Biochemist: How does an antibody grip a surface crowded with arginines and lysines, yet interrupted by hydrophobic side chains and an aspartate? That is the problem at this site on a plasmid stabilization protein from the Microgenomates group.

The target is: MYKILYSTRAAKSLKKIPKQNQIKIKTKIELLSKNPRVLGTIKLVDYPVARFRNRVGNYRILFDTDETSKSLDILDIRKRDESTYK

The starting Fv is: VH: EVQLVQSGAEVKKPGASVKVSCKASGYSLTDYSHHWVRQAPGQGLEWIGGIIPDLDFTKYRQKFQGRVTMTADTSTSTVYMELSSLRSEDTAVYYCARRSWVDLSGSSTTGLGVWGQGTLVTVSS VL: DVQVTQSPSSLSASVGDRVTITCRSSQSLLYSGGFTYFSWYLHKPGKAPQLLIYEVSNRASGVPDRFSGSGSGTDFTLTISSLQPEDFATYYCMQLTPYAYTFGQGTKVEIK

The predicted pose of the binder on its target:
Amino acid sequence: MYKILYSTRAAKSLKKIPKQNQIKIKTKIELLSKNPRVLGTIKLVDYPVARFRNRVGNYRILFDTDETSKSLDILDIRKRDESTYK
Amino acid sequence: EVQLVQSGAEVKKPGASVKVSCKASGYSLTDYSHHWVRQAPGQGLEWIGGIIPDLDFTKYRQKFQGRVTMTADTSTSTVYMELSSLRSEDTAVYYCARRSWVDLSGSSTTGLGVWGQGTLVTVSS
Amino acid sequence: DVQVTQSPSSLSASVGDRVTITCRSSQSLLYSGGFTYFSWYLHKPGKAPQLLIYEVSNRASGVPDRFSGSGSGTDFTLTISSLQPEDFATYYCMQLTPYAYTFGQGTKVEIK
Repeated sequence: MYKILYSTRAAKSLKKIPKQNQIKIKTKIELLSKNPRVLGTIKLVDYPVARFRNRVGNYRILFDTDETSKSLDILDIRKRDESTYK
Repeated sequence: EVQLVQSGAEVKKPGASVKVSCKASGYSLTDYSHHWVRQAPGQGLEWIGGIIPDLDFTKYRQKFQGRVTMTADTSTSTVYMELSSLRSEDTAVYYCARRSWVDLSGSSTTGLGVWGQGTLVTVSS
Repeated sequence: DVQVTQSPSSLSASVGDRVTITCRSSQSLLYSGGFTYFSWYLHKPGKAPQLLIYEVSNRASGVPDRFSGSGSGTDFTLTISSLQPEDFATYYCMQLTPYAYTFGQGTKVEIK
């Protein structure tokens, strides 16, 4: 089981999210701490901020794992932006 | 059927801008990254930049920073590349391409596996 | 920035020949978890590039088994075990990092 660590950015982002969605996100993070390879975990190689992503509704949990320290490092939590540039 | 269909050829004068579209079908735009690659006459392939629509993130090769903009419209399943301050050396065929990520519960092809047909952009005075 | 040097720039070969193309990266491409994101492409005039090999050695769907990739660290090789007439093309390697994608300069394979 991985120790959950939040970056300052991720902690701030989580607090701004409506409470019902905070609960869903925290539940997913607990599942990830037991098994980071849970369904829907995608390894990102194109993204410098984080190596992994998982989704909860319109929210993205961006994280790393450190196998030496056995930590789940939550690096950012962001909502998908629907705006586009045409 | 998975495909990328690009907008048609363009002829531009130096100093103008061009915006090339790339419409995706057969998949969700937010499940992949999309990239633009060009080939000038007699030259090799050159990566211009890419976009991750799911994360609202773009990255550009340094030489294009400041004159390229990549955007995505998830409602129309289309990615765009706009190149400004055009020069004659920007004459090239421009390709869009899609890249898969690794789903840790399975496997997927992680190269640039799906390509558009290309768009010729000609810059002439 | 990672630079990728491809060699040779061109070669002439006969049908049935074994062809070897190499790429060298300016830095190691081994990422955490043992993954190396290195790929090979075929490009014919008037057509879009075609993915041949991804993650060093995996053939893309529909690619004949005469194409193989190998390598690690900084040195990577594409091999065509028995060249066919349809293999006349320009071949590119490509590497990626979280910041940039880099193509090799290309190898034009011409049939004698």

Structural biologist: The structures and all effects on binding come from computational prediction, not measurement. Numbering is sequential along each chain. Antibody residues carry VH or VL, and the rest are the target's.

Biochemist: VH Phe57 rests against Tyr47 and Pro48. What does VH phenylalanine 57 to leucine do?

Structural biologist: Predicted binding is reduced. No reliable pose emerges, so I can only infer that a flat aromatic face suits those rings better.

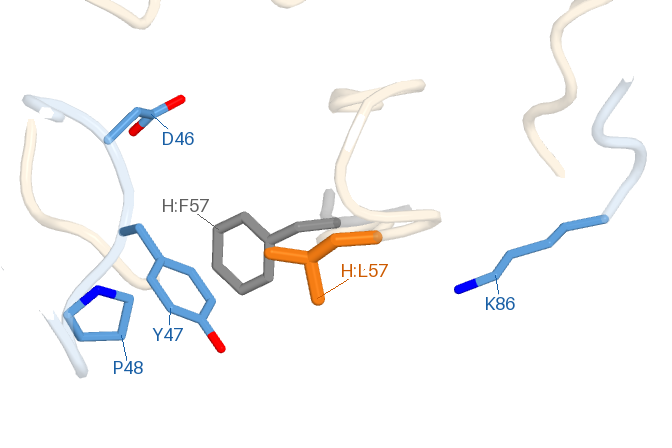
VH phenylalanine 57 to leucine near Tyr47 and Pro48, with the old side chain gray, the new one orange and target residues blue. The close-ups each come from a single predicted structure, whose polar contacts are dashed; the text follows the consensus of the predictions, so the two can differ.

Biochemist: And VL tyrosine 37 to tryptophan, where the tyrosine touches Val45?

Structural biologist: That is expected to reduce affinity. The complex is uncertain, though the larger ring may be hard to accommodate.

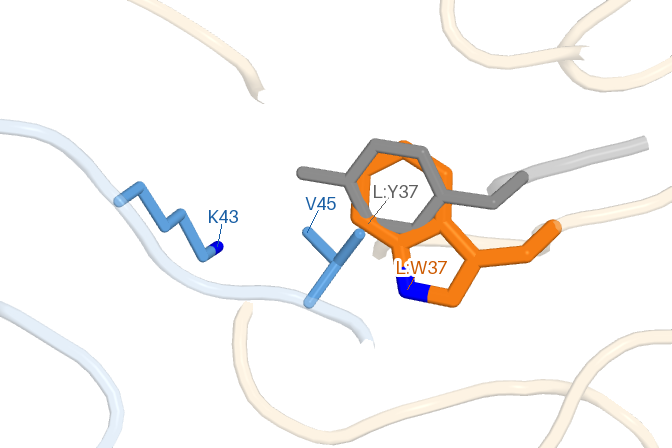
VL tyrosine 37 to tryptophan near Lys43 and Val45.

Biochemist: VH Asp103 lies against Ile42. What about VH aspartate 103 to methionine?

Structural biologist: The predicted effect is negative. A hydrophobic partner for isoleucine sounds reasonable, and there is no dependable structure to explain the loss.

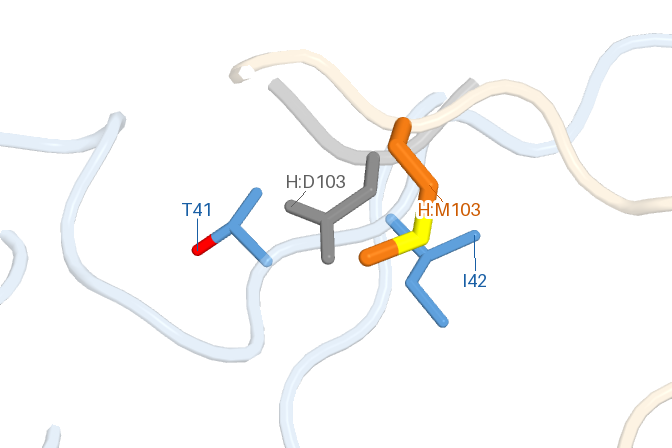
VH aspartate 103 to methionine near Thr41 and Ile42.

Biochemist: VH Val102 touches Lys43, and their backbones share a hydrogen bond. How does VH valine 102 to isoleucine fare?

Structural biologist: Predicted binding is essentially unchanged, so valine stays. The isoleucine contacts Ile42 instead of Lys43, perhaps an even trade.

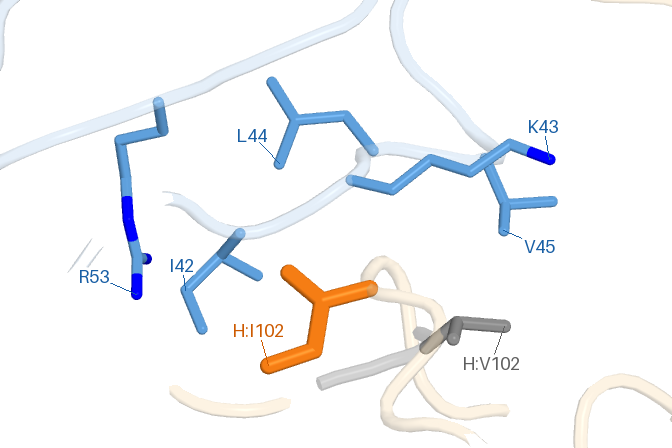
VH valine 102 to isoleucine near Ile42 and Lys43, with the old binder overlaid on the new pose.

Biochemist: Back at the Ile42 contact, what of VH aspartate 103 to threonine?

Structural biologist: It is predicted to bind more weakly, with no trustworthy pose. Both threonine and methionine remove a negative charge, which may matter near such a basic surface.

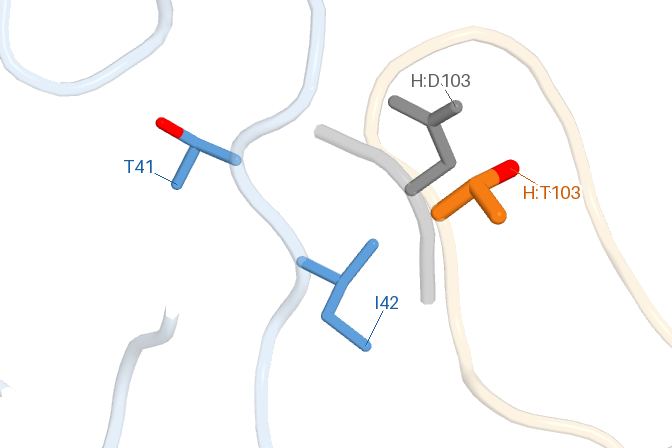
VH aspartate 103 to threonine near Thr41 and Ile42.

Biochemist: This round pairs VL glycine 33 to aspartate with VL phenylalanine 35 to asparagine, in CDR-L1. The glycine has no stable contact, and the phenylalanine meets Lys43.

Structural biologist: Predicted binding is greatly improved, and this becomes the working design. VL Asp33 forms a salt bridge with Lys43, VL Asn35 only grazes that lysine, and VL Tyr31 gains contact with Val45. Charge pairing is a plausible reason, but neither mutation is tested alone.

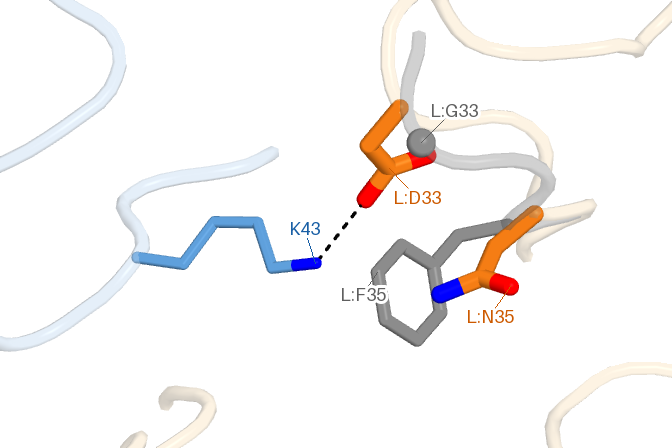
VL glycine 33 to aspartate and VL phenylalanine 35 to asparagine near Lys43.

Biochemist: VL Tyr101 lies against Asp46 and hydrogen-bonds to it. What follows from VL tyrosine 101 to phenylalanine?

Structural biologist: Expected affinity falls. The phenylalanine holds no steady contact, suggesting that the hydroxyl ties this ring to Asp46.

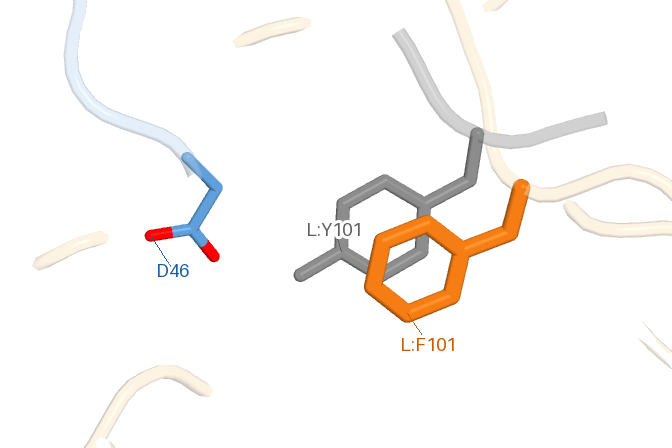
VL tyrosine 101 to phenylalanine near Asp46.

Biochemist: What about VH aspartate 31 to tryptophan? The aspartate makes a salt bridge with Arg55.

Structural biologist: The predicted effect is strongly negative. The binder cannot be placed with confidence; lost charge pairing and added bulk could both contribute.

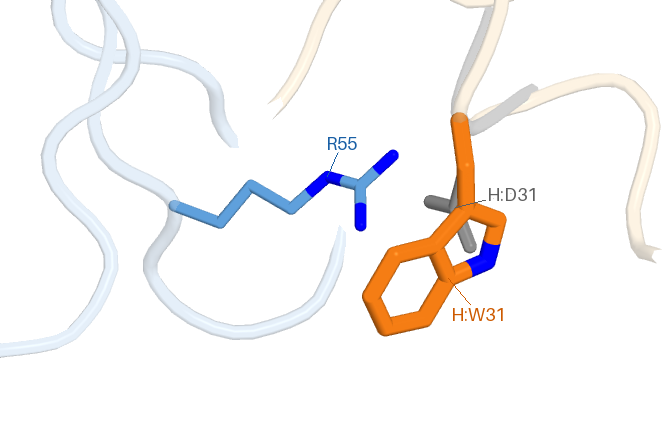
VH aspartate 31 to tryptophan near Arg55, with the variant overlaid on the earlier pose.

Biochemist: Take VH serine 33 to tyrosine with VL tyrosine 31 to asparagine. Here the serine just brushes Asp46, while VL Tyr31 contacts Val45.

Structural biologist: Together they reduce predicted binding. VH Tyr33 scarcely meets Leu44 and Val45, and VL Asn31 only skims Val45. Contacts also disappear between VL Leu96 and Val45, and VL Pro98 and Pro48, so the fit around this loop probably loosens.

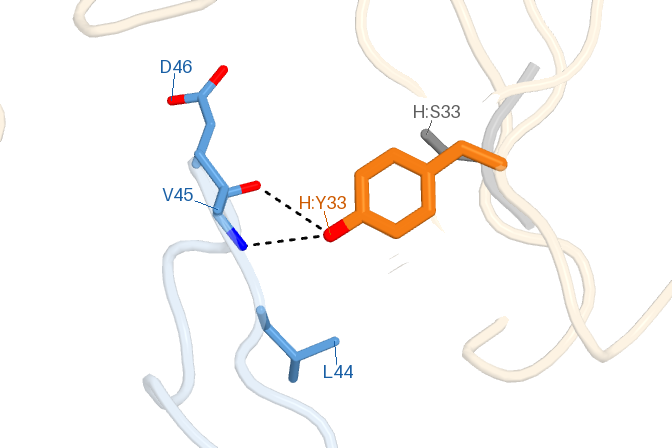
VH serine 33 to tyrosine near Leu44, Val45 and Asp46.

Biochemist: And VH threonine 30 to tryptophan with VL tyrosine 37 to aspartate? The threonine has a backbone hydrogen bond to Arg55; the tyrosine hydrogen-bonds to Lys43 and touches Val45.

Structural biologist: The pair is predicted to bind more weakly. VH Trp30 lies along Arg80, Asp81 and Glu82, but VL Asp37 hardly reaches Val45, and VL Tyr31 loses it. Uncovering that valine may outweigh the new packing.

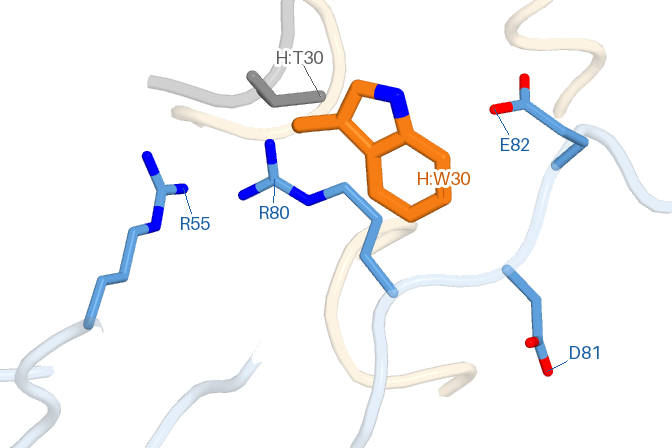
VH threonine 30 to tryptophan near Arg55, Arg80, Asp81 and Glu82.

Biochemist: In CDR-H3, consider VH tryptophan 101 to phenylalanine with VH aspartate 103 to serine. Both original residues touch Ile42, and the tryptophan also meets Leu44.

Structural biologist: Modelled affinity drops. The phenylalanine keeps both hydrophobic partners, while the serine makes only glancing contact with Ile42. The smaller ring or the missing charge could be responsible.

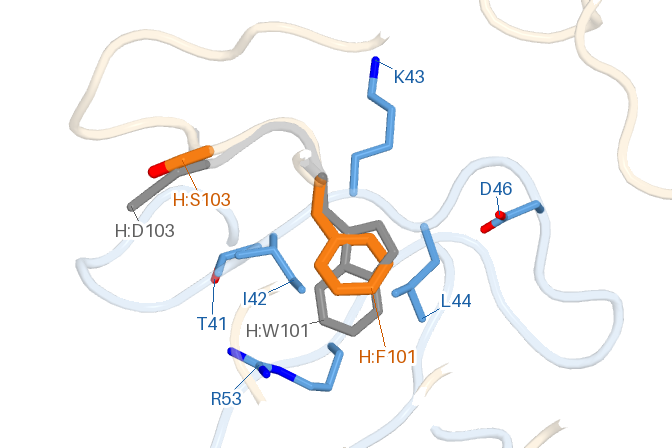
VH tryptophan 101 to phenylalanine and VH aspartate 103 to serine near Ile42 and Leu44.

Biochemist: In CDR-H2, what about VH proline 53 to asparagine with VH leucine 55 to isoleucine? The proline has no consistent partner. The leucine nestles among Tyr47, Arg60 and Leu62, with a backbone hydrogen bond to Arg78.

Structural biologist: Predicted binding is sharply reduced. The isoleucine loses Leu62 while keeping the other partners, and the asparagine merely brushes Arg80. Branching closer to the backbone may spoil the fit, or removing proline may loosen the loop.

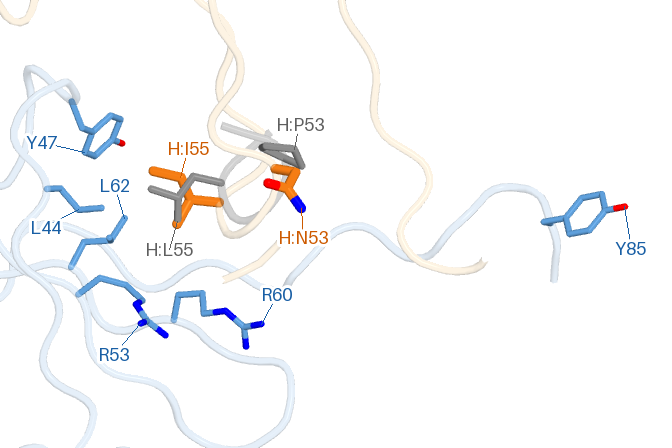
VH leucine 55 to isoleucine and VH proline 53 to asparagine near Tyr47, Arg60 and Leu62.

Biochemist: What does VH threonine 30 to aspartate do, given the threonine's backbone bond to Arg55?

Structural biologist: It is expected to enhance affinity and joins the working design. VH Asp30 keeps that bond, adds a backbone bond to Arg53 and forms a salt bridge with Arg80. Matching these arginines apparently outweighs packing lost at VH Leu104 and VL Tyr31.

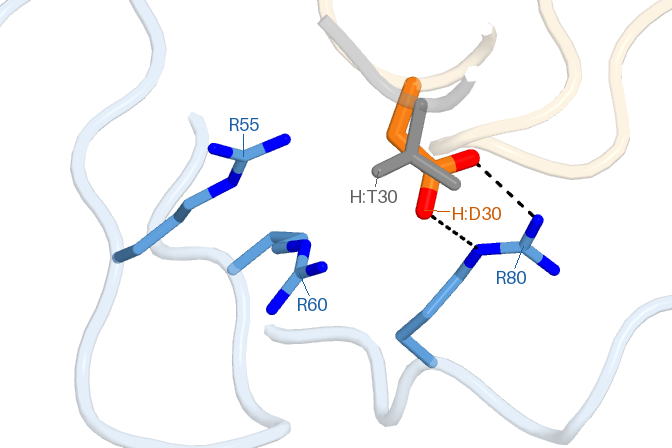
VH threonine 30 to aspartate near Arg55, Arg60 and Arg80.

Biochemist: Consider VH aspartate 56 to alanine with VH phenylalanine 57 to leucine. The aspartate now pairs with Lys86, and the phenylalanine still covers Tyr47 and Pro48.

Structural biologist: That variant is predicted to bind far more weakly. The alanine touches Tyr85, the salt bridge is gone, and the leucine only grazes Tyr47 and Arg78. VH Trp101 also loses its hydrogen bond to Asp46. The leucine is unfavorable alone in the starting design, so it probably shares the blame.

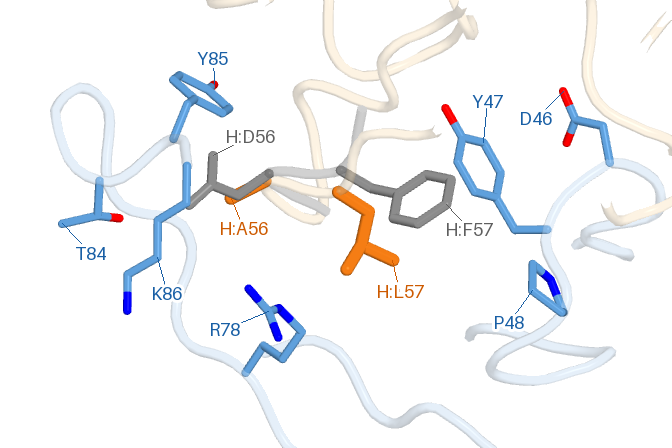
VH aspartate 56 to alanine and VH phenylalanine 57 to leucine near Tyr47, Pro48, Tyr85 and Lys86.

Biochemist: How about VH valine 102 to glutamate with VH aspartate 103 to serine? The valine holds Lys43, while the aspartate now only skims Thr41 and Ile42.

Structural biologist: The predicted effect is negative. The glutamate keeps the backbone bond and adds a salt bridge to Lys43, but the bond from VH Trp101 to Asp46 disappears. Lys43 may gain little from another acidic partner, and every variant replacing VH Asp103 fares worse, hinting that it matters beyond its contacts.

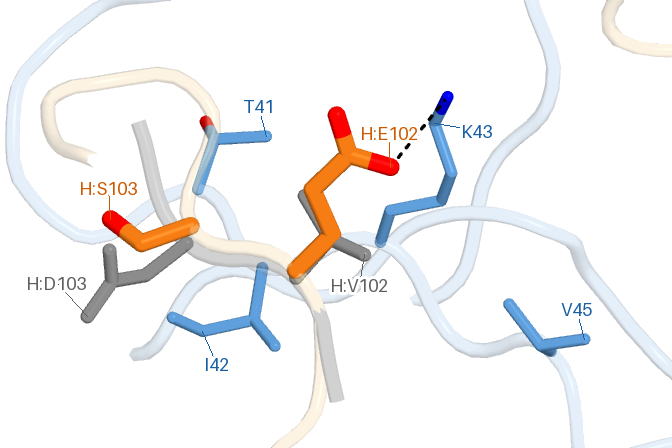
VH valine 102 to glutamate and VH aspartate 103 to serine near Thr41, Ile42 and Lys43.

Biochemist: And VL tyrosine 37 to phenylalanine, at the Val45 contact?

Structural biologist: Predicted binding is reduced. The ring still meets Val45, so the contacts offer no clear explanation.

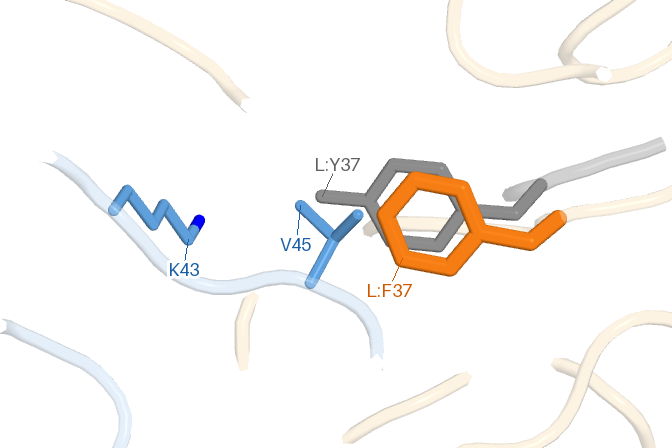
VL tyrosine 37 to phenylalanine near Lys43 and Val45.

Biochemist: This round combines VH valine 102 to isoleucine with VL alanine 100 to proline. The valine lies against Lys43, backbones bonded, and the alanine has no regular target contact.

Structural biologist: The predicted effect is strongly positive, and both enter the working design. The isoleucine retains the Lys43 interactions and reaches Val45. The proline makes no steady contact, but VL Tyr99 now touches Asp46 and bonds to its backbone, while VL Tyr101 loses its hydrogen bond there. Proline may reshape CDR-L3. Isoleucine alone is neutral in the starting design, but that background differs, so the credit stays with the pair.

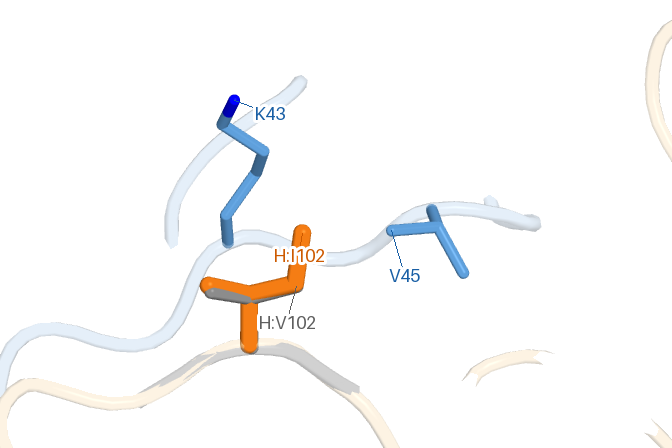
VH valine 102 to isoleucine near Lys43 and Val45.

Biochemist: VH Ser33 now hydrogen-bonds to Asp46. What about VH serine 33 to arginine?

Structural biologist: It is expected to reduce affinity. The arginine bonds to the backbone of Val45 instead of pairing with Asp46, and VH Ile52 loses its Asp46 contact. As with tyrosine here, the side chain may be too large.

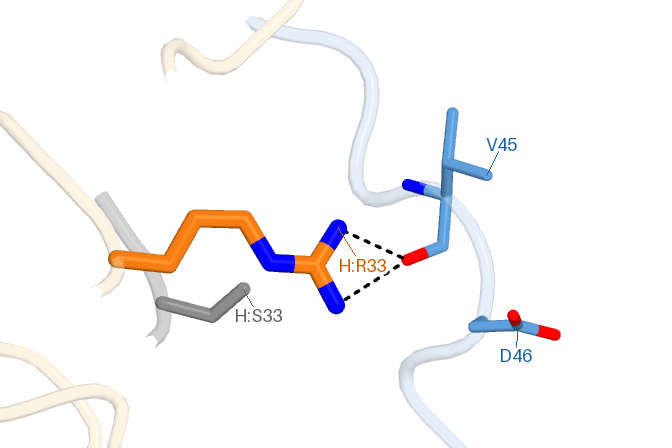
VH serine 33 to arginine near Val45 and Asp46.

Biochemist: Which design comes out best overall?

Structural biologist: The one combining VH threonine 30 to aspartate, VH valine 102 to isoleucine, VL glycine 33 to aspartate, VL phenylalanine 35 to asparagine and VL alanine 100 to proline. It is predicted to bind far more tightly than the start, with a confidently modelled interface.

Its sequence is: VH: EVQLVQSGAEVKKPGASVKVSCKASGYSLDDYSHHWVRQAPGQGLEWIGGIIPDLDFTKYRQKFQGRVTMTADTSTSTVYMELSSLRSEDTAVYYCARRSWIDLSGSSTTGLGVWGQGTLVTVSS VL: DVQVTQSPSSLSASVGDRVTITCRSSQSLLYSDGNTYFSWYLHKPGKAPQLLIYEVSNRASGVPDRFSGSGSGTDFTLTISSLQPEDFATYYCMQLTPYPYTFGQGTKVEIK

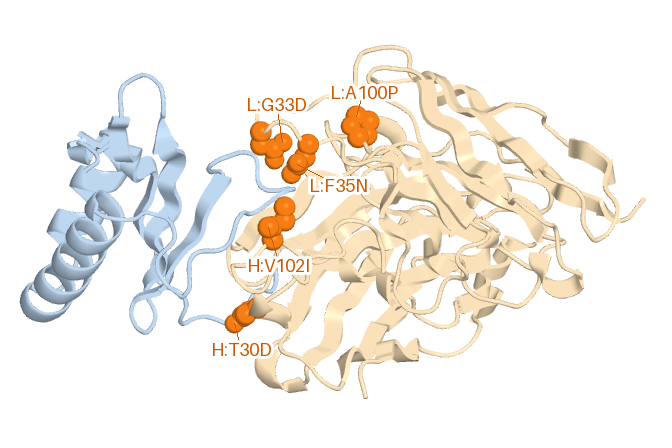
The whole final complex, with the target pale blue, the binder pale orange and side chains that differ from the start as orange spheres.

Biochemist: So what does this target want from a binder?

Structural biologist: The predictions favor well-placed carboxylates: VH Asp30, VH Asp31 and VH Asp54 against the cluster of Arg53, Arg55, Arg60 and Arg80, and VL Asp33 against Lys43. They also favor closely fitted hydrophobic side chains, with VH Leu55 reaching Leu62, aromatic VH Phe57 over Tyr47 and Pro48, VH Trp101 over Ile42 and Leu44, and VH Ile102 and VL Tyr37 at Val45. Asp46 takes a salt bridge from VH Arg99 and hydrogen bonds from partners including VH Trp101 and the small VH Ser33.

They disfavor bulk at VH position 33, replacing VH Asp31, VH Asp103 or VL Tyr37, and disturbing the CDR-H2 packing. An added charge or contact is not enough when the surrounding fit suffers.